Substitutions in a minibinder against a mycobacterial DNA ligase domain

The target is a protein from an unclassified Mycobacterium that contains an ATP-dependent DNA ligase N-terminal domain, and the sequence used may be only one domain of it. The site is a largely nonpolar helical surface running from Arg19 to Ser48, interrupted by a short loop and bordered by another loop near the C-terminus.

Target sequence: MLLLDVATTSDDVGSTSSRLTKVAHIAELLTRAAPDAAVVAIVVSWLSGELRQRQIGVGWAALRSRPPAASHPSLTVAGVDAAFSDIGGVSGKGAQARRAALLGSLLAAATDAEQTFLVRLAAPLRPGCRPPSPRRQP

Starting binder sequence: GFKDYLRELLRVFRELARRNPDKAKLIEAAIGFLRFLIRRRYGGDPDRAERIIRKIDAILDEYLSKGRDVDEFFDDLLEVLDEEVA

Folding the sequences together gives this model.
């Protein structure tokens, strides 16, 4: 399953006031993911605005520094979830710079729509300067 | 309304859980999404939100620990929503 499929569904859910239409979008996405229950669990978490990793230790400065977007989608849900685990697992001296570099590589592989979605997911919870933007929801 | 929205989402998760061998993972995903929607809907009444969440978490814990039927799980869950959600 492509990351773009989840980002598109999140936008479609947010752009309608019809609760039945929101369910139809979510149902279509989850049915396509359903052969792999692990992918369903990741997708549901992301639609809720949550990471399995909780936080990946990136700051707002790293999230604002977006590379040029990719022109074609290539990122998978499972691949992005693994990349979040890799970023969150970075420790030791220079960890913040290494997390920023890994995030930058992930964003460079993402289309513009996917970058917007990824930045919202990776945003720190309750930063001191500004709350994160709310997810589009029912 | 909101109750009907939750009922339709749970119908989707029930069908996915019926078809998938990893039913526990799908049930946990359904409960996680339900917690999110309840907290968002009842953010102005957090005691109500957490009361509902405690009831649905207890249903999850019972079915995971006792290996109960997936349809019984969703039936019990829908009963809680019928009682607690406007």
């Amino acid at each position: 399953m492509l990351l773009l499929d989840v980002a598109t569904t999140s936008d479609d859910v947010g752009s309608t006031s019809s609760r039945l239409t929101k369910v139809a979008h979510i149902a279509e996405l989850l049915t396509r993911a359903a052969p792999d229950a692990a992918v369903v669990a990741i997708v549901v978490s992301w639609l809720s605005g949550e990471l399995r990793q909780r936080q990946i230790g990136v700051g707002w400065a790293a999230l604002r520094s977006r590379p040029p977007a990719a022109s074609h989608p290539s990122l998978t849900v499972a691949g992005v979830d693994a990349a979040f685990s890799d970023i969150g697992g970075v420790s030791g001296k220079g960890a913040q710079a290494r997390r920023a570099a890994l995030l930058g590589s992930l964003l460079a592989a993402a289309t513009d729509a996917e970058q917007t979605f990824l930045v919202r997911l990776a945003a720190p919870l309750r930063p001191g300067c500004r709350p994160p933007s709310p997810r589009r929801q029912p | 309304g909101f109750k009907d929205y939750l009922r339709e989402l749970l119908r989707v998760f029930r069908e996915l859980a019926r078809r998938n061998p990893d039913k526990a993972k799908l049930i946990e995903a359904a409960i996680g999404f339900l917690r999110f929607l309840i907290r968002r809907r009842y953010g102005g009444d957090p005691d109500r939100a957490e009361r509902i969440i405690r009831k649905i978490d207890a249903i999850l814990d019972e079915y995971l620990s006792k290996g109960r039927d997936v349809d019984e799980f969703f039936d019990d869950l829908l009963e809680v929503l019928d009682e607690e959600v406007a």

The 86-residue binder meets this surface with its first two helices and the loop between them. All structures are models, and every gain, loss or lack of change in binding is computed rather than measured. Each round modifies the current lead, initially the starting design, and is compared with it.

Round 1 tests L16I in binder helix 1, where Leu16 packs against target Leu30. The variant is predicted to bind more tightly and becomes the current lead. Ile16 keeps the Leu30 contact and also reaches target Ala34. Isoleucine branches closer to the backbone than leucine, which probably fits the same nonpolar bulk more closely to this patch.

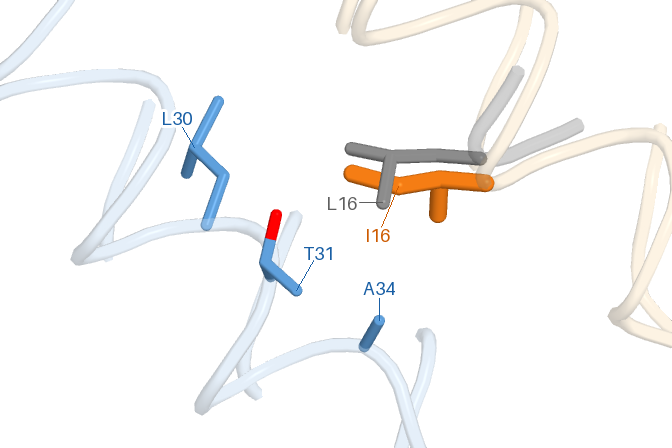
L16I near target Leu30, Thr31 and Ala34, with the old side chain in gray, the new one in orange and target residues in blue. The close-ups each come from a single predicted structure, whose polar contacts are dashed; the text follows the consensus of the predictions, so the two can differ.

Round 2 makes N20G in the binder loop, at an asparagine that hydrogen-bonds to the backbone of target Ala34. The substitution is computed to be unfavorable, and Asn20 stays. Gly20 has no consistent contact with the target. Losing the hydrogen bond is the likely cost, perhaps compounded by a more flexible loop.

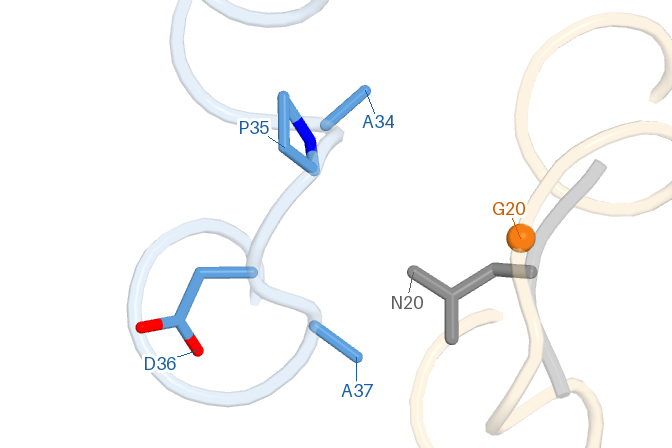
N20G beside target Ala34, Pro35, Asp36 and Ala37.

Round 3 combines V12A + A29G. Binder Val12, in helix 1, rests on target Ala27, while Ala29, in helix 2, touches target Ala41 and Val44. This variant ranks far worse and is dropped. It cannot be placed on the target with confidence. Both substitutions remove nonpolar surface, and glycine tends to destabilize helices, so either could be responsible.

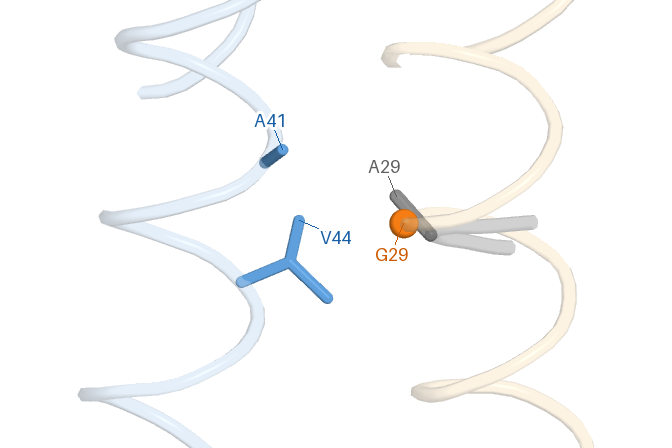
A29G with target Ala41 and Val44.

In round 4, V12Y + F36Y replaces the binder valine on target Ala27 and the helix 2 phenylalanine on target Ser48. The pair is expected to hurt greatly and is not kept. No reliable binding arrangement emerges. A tyrosine ring may be too large for the space over Ala27, although this round alone cannot separate the two substitutions.

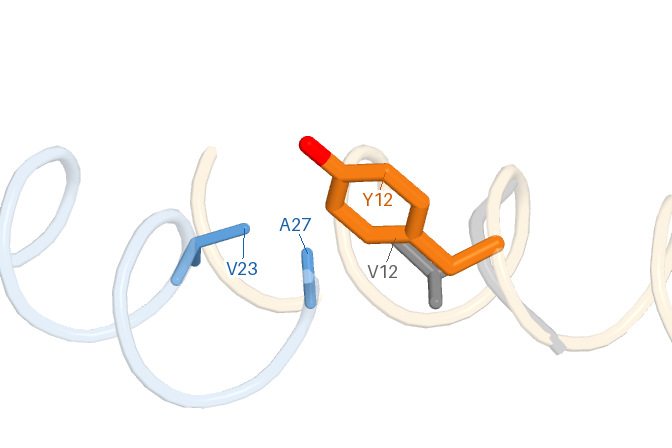
V12Y near target Val23 and Ala27, with the variant overlaid on the earlier design's pose.

Round 5 introduces F13Y in binder helix 1, where the ring lies against target Leu30 and Val44. The result is a much poorer predicted binder, so Phe13 remains. The model leaves the variant's position uncertain. Since the only addition is a hydroxyl, a plausible explanation is that this nonpolar environment offers it neither room nor a hydrogen-bonding partner.

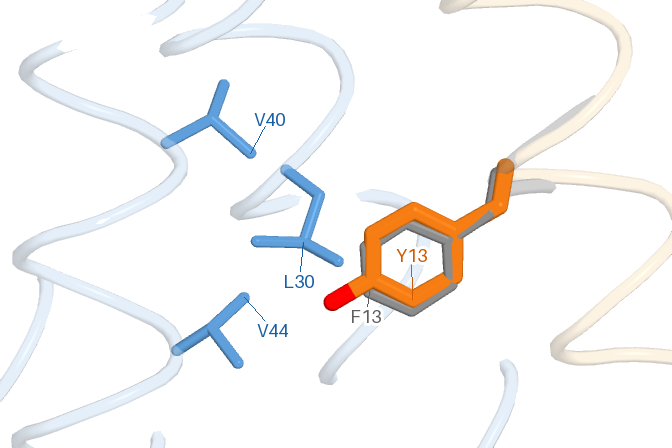
F13Y among target Leu30, Val40 and Val44, superimposed on the earlier design's pose.

Round 6 examines E8M, at a helix 1 glutamate that touches target Val23. Predicted binding is essentially unchanged, and the current lead keeps Glu8. Met8 contacts target Leu20 as well as Val23. The extra nonpolar contact brings no evident benefit, possibly because it lies at the exposed rim of the interface.

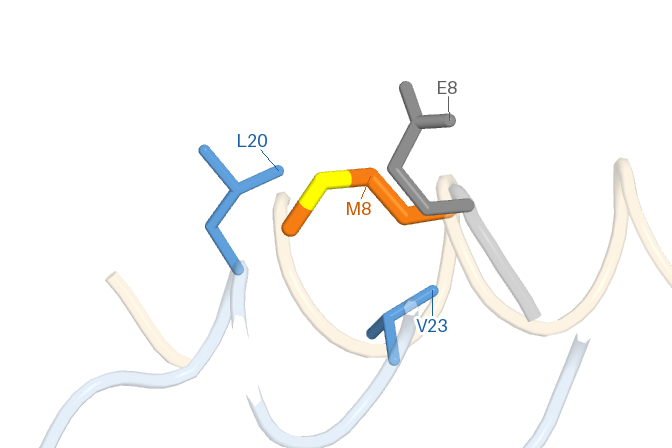
E8M next to target Leu20 and Val23.

Round 7 pairs E8Q + F36V, changing the binder residues that touch target Val23 and Ser48, respectively. The combination is computed to be strongly unfavorable and is discarded. Both new side chains keep those partners, but contacts shift elsewhere. Binder Phe33 gains Ser48 and loses Ile26, and binder Arg40 hydrogen-bonds to the Ser48 backbone. Binder Phe2 leaves Arg19, and Ala29 leaves Val44. Replacing a ring with a small valine may reseat the binder, but a contribution from E8Q cannot be excluded.

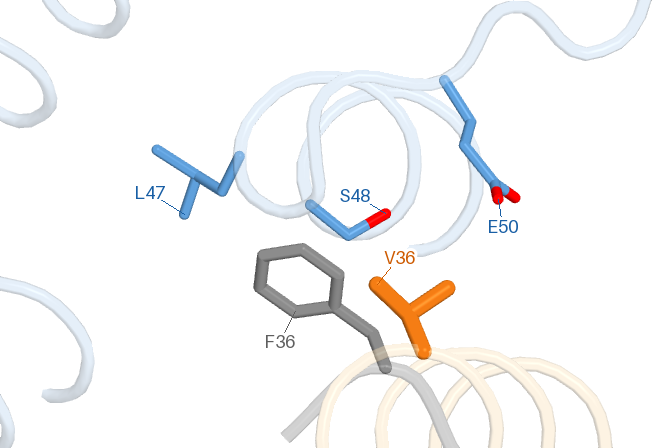
F36V with target Leu47, Ser48 and Glu50.

Round 8 applies Y5A + F36M. Binder Tyr5, in helix 1, covers target Arg19, Lys22 and Val23, and Phe36 sits on Ser48. The variant is predicted to bind more weakly and is set aside. Ala5 only grazes Arg19, Leu20 and Val23, Met36 still meets Ser48, and binder Leu9 loses target Ile26. Reduced packing at position 5 is a reasonable explanation, though both substitutions remove an aromatic ring.

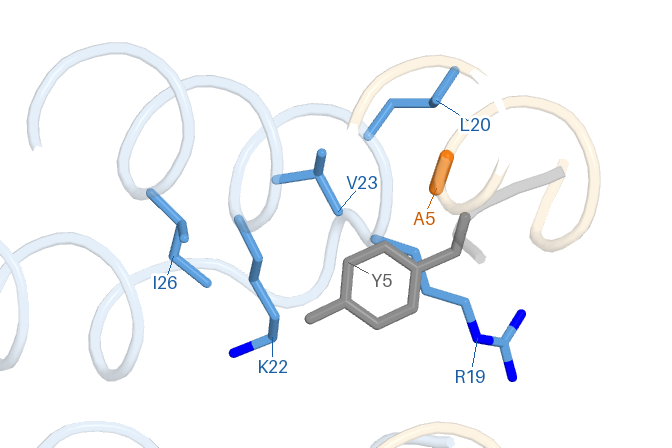
Y5A near target Arg19, Leu20, Lys22, Val23 and Ile26.

Round 9 tests L9Q + F36L. Binder Leu9 lies in helix 1 against target Val23 and Ile26, with Phe36 again on Ser48. The design ranks much worse, and neither substitution is retained. Modelling yields no dependable complex. A polar amide is probably ill suited to the nonpolar surface under position 9, but the simultaneous loss of the Phe36 ring prevents assigning the effect to it.

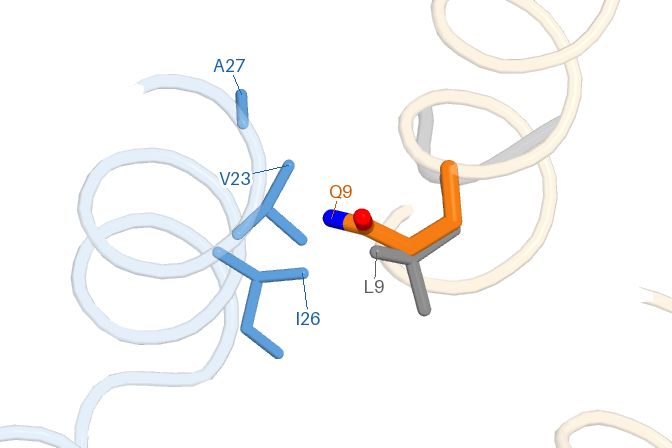
L9Q by target Val23, Ile26 and Ala27, placed on the earlier design's pose.

Round 10 makes D22T in the binder loop, where Asp22 touches target Ala37. The substitution is expected to hurt severely, and Asp22 is kept. The variant's placement on the target is unresolved. The modest Ala37 contact does not explain so large an effect. Aspartate often stabilizes turns and helix starts, so its role may be to shape the binder.

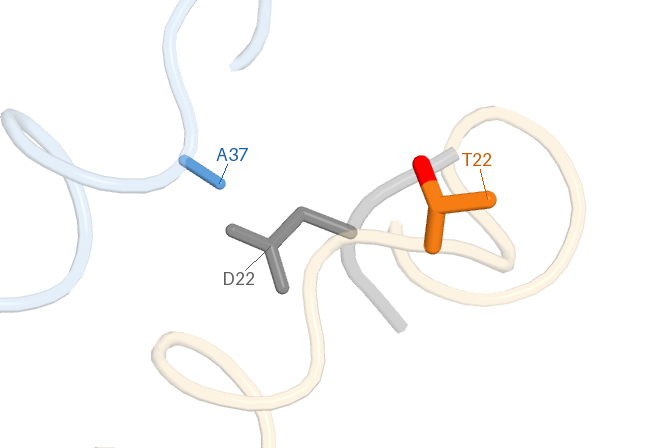
D22T beside target Ala37, overlaid on the earlier design's pose.

Round 11 introduces Y5L, replacing the binder ring that spans target Arg19, Lys22 and Val23. This is a poorer predicted binder and does not replace the current lead. Leu5 holds Arg19 and Val23 but misses Lys22. Binder Phe2, Glu8 and Ala29 lose their contacts with Arg19, Val23 and Val44, respectively, and binder Arg40 moves against the like-charged target Arg136. A flat ring probably covers the long aliphatic stems of Arg19 and Lys22 better than leucine does.

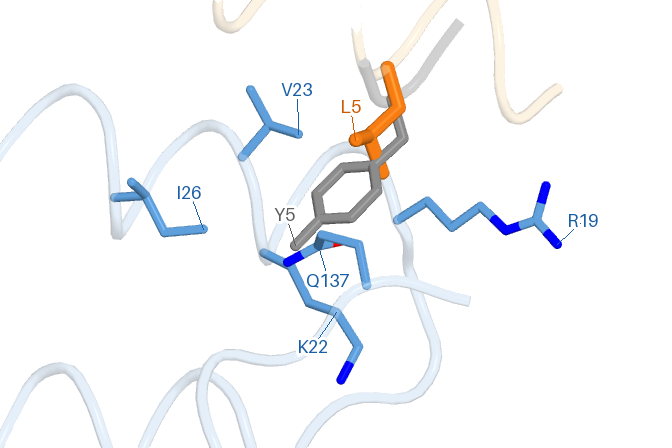
Y5L with target Arg19, Lys22, Val23, Ile26 and Gln137.

Round 12 tries V12I at the binder position facing target Ala27. The variant is predicted to bind far more weakly, so Val12 stays. Ile12 still packs against Ala27, and the contacts do not account for the drop. Together with the alanine and tyrosine variants, each of which carried a second substitution, the result suggests a narrow size tolerance here.

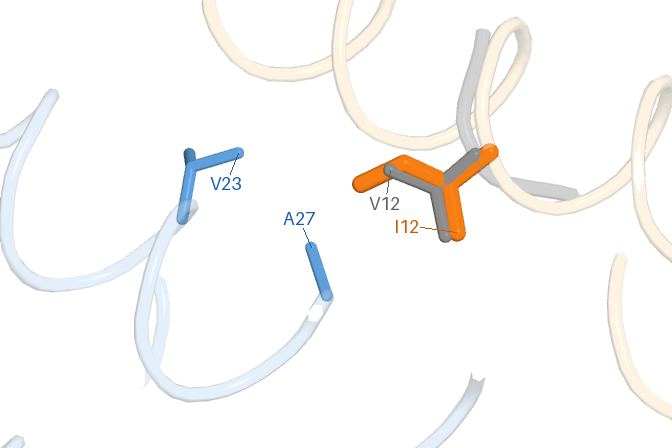
V12I near target Val23 and Ala27.

Round 13 combines Y5F + R41E. Binder Tyr5 lies across target Arg19, Lys22 and Val23, and binder Arg41, in helix 2, places its positive charge near that same Arg19. The pair is computed to be favorable, and both substitutions join L16I in the current lead. Phe5 preserves the tyrosine's contacts, and Glu41 forms a salt bridge with Arg19, while binder Leu9 loses Ile26 and Ala29 loses Val44. Turning repulsion into attraction is an appealing explanation, but neither substitution is tested alone.

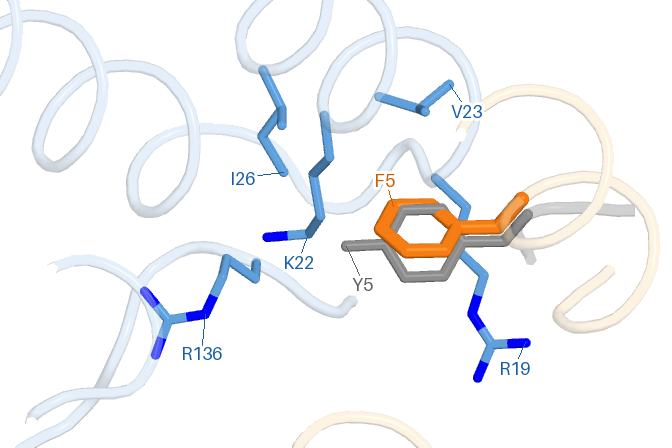
Y5F with target Arg19, Lys22, Val23, Ile26 and Arg136.

Round 14 tests E8L + D22L, replacing the acidic binder residues that touch target Val23 and Ala37. The variant ranks far below the current lead and is dropped. No well-defined complex is obtained. Position 8 tolerated methionine, whereas position 22 did not tolerate threonine, so the loss of Asp22 is the likelier cause, though this remains an inference.

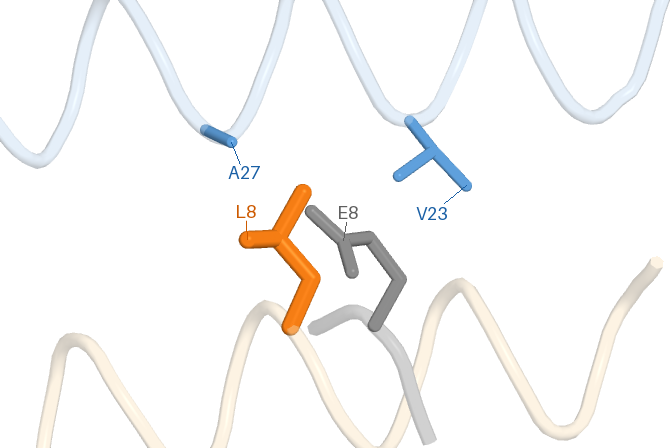
E8L near target Val23 and Ala27, superimposed on the earlier design's pose.

Round 15 makes F36Y alone. In the current lead, binder Phe36 touches target Ser48 and Pro134. The substitution is computed to be about neutral and is not adopted. Tyr36 keeps Ser48 and loses Pro134, suggesting that the proline contact is dispensable and that a hydroxyl is tolerated here. This also points toward V12Y as the problem in round 4, although the lead has since changed.

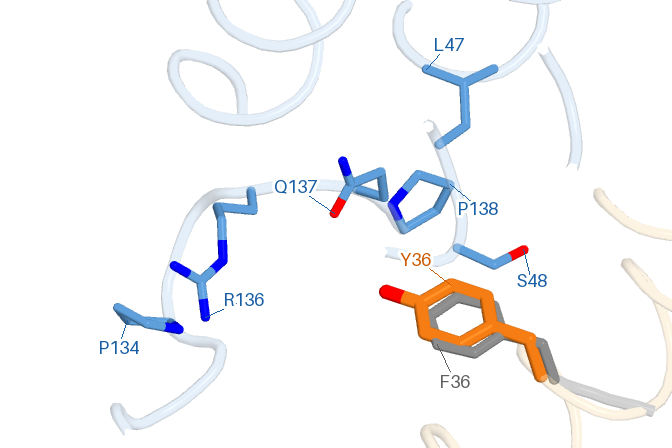
F36Y among target Leu47, Ser48, Pro134, Arg136, Gln137 and Pro138.

Round 16 applies F36L alone to the same binder ring on target Ser48 and Pro134. It is expected to hurt substantially, and Phe36 is retained. Leu36 contacts target Ser48 and Glu50, while binder Phe33 trades Leu47 for Ser48. Because tyrosine also gave up Pro134 without penalty, the missing ring and the altered packing of Phe33 are more likely causes. The valine and methionine variants fit this reading, though both carried another substitution.

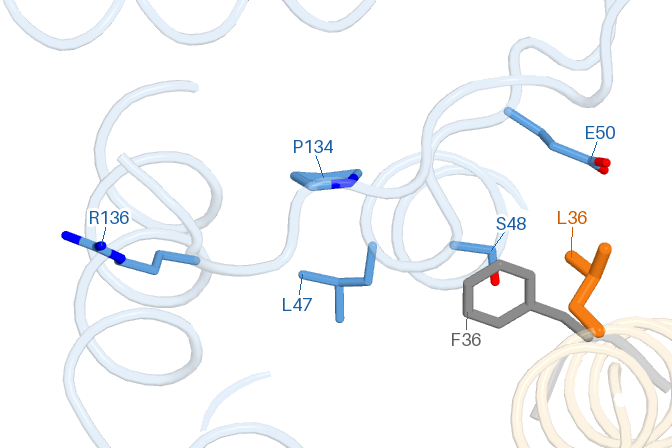
F36L with target Leu47, Ser48, Glu50, Pro134 and Arg136.

Round 17 examines R40K in binder helix 2, where Arg40 lies against target Pro134 and Gln137. The variant ranks about level with the current lead, which keeps Arg40. Lys40 makes no persistent contact with the target, implying that this side chain's packing on the C-terminal loop adds little.

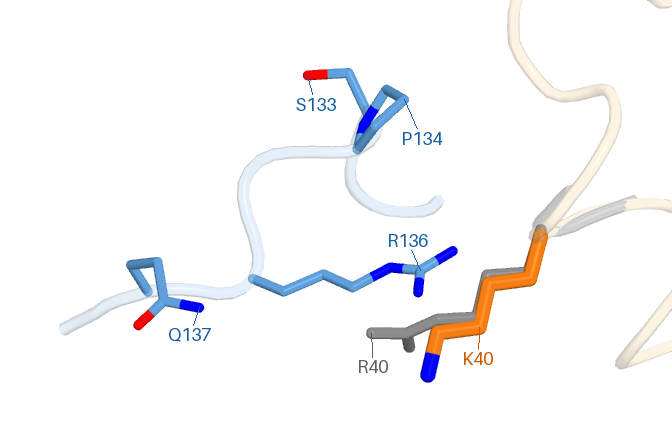
R40K beside target Ser133, Pro134, Arg136 and Gln137.

The best design overall is the round 13 variant, carrying Y5F + L16I + R41E. It ranks better than the starting design, and its interface is predicted with confidence.

Final binder sequence: GFKDFLRELLRVFREIARRNPDKAKLIEAAIGFLRFLIRREYGGDPDRAERIIRKIDAILDEYLSKGRDVDEFFDDLLEVLDEEVA

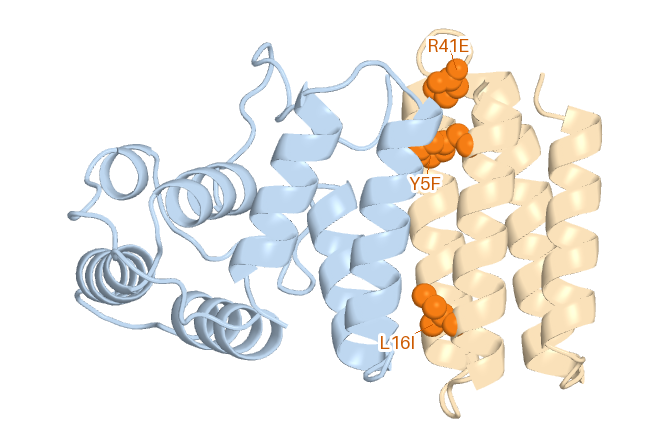
The final complex, with the target in pale blue, the binder in pale orange and side chains that differ from the start as orange spheres.

For this target, the predictions favor closely fitted nonpolar side chains at the center of the interface: binder Val12 on target Ala27, Phe13 on Leu30 and Val44, and Ile16 on Leu30 and Ala34. Binder Leu26, Ala29 and Phe33 extend this surface in the model, though none is varied alone. Aromatic rings are favored at either side, with binder position 5 across target Arg19, Lys22 and Val23, and phenylalanine or tyrosine at position 36 over Ser48. In the binder loop, the predictions support Asn20, which hydrogen-bonds to the target Ala34 backbone, and Asp22. Glutamate at binder position 41 complements target Arg19, although its predicted benefit is seen only together with Phe5.

The predictions argue against a hydroxyl at binder position 13, resizing Val12, replacing the rings at 5 or 36 with aliphatic side chains, and giving up Asn20 or Asp22. Glutamine at position 9 and glycine at 29 are also suspect, on weaker evidence from paired substitutions. Methionine at 8 and lysine at 40 are tolerated but offer no predicted gain.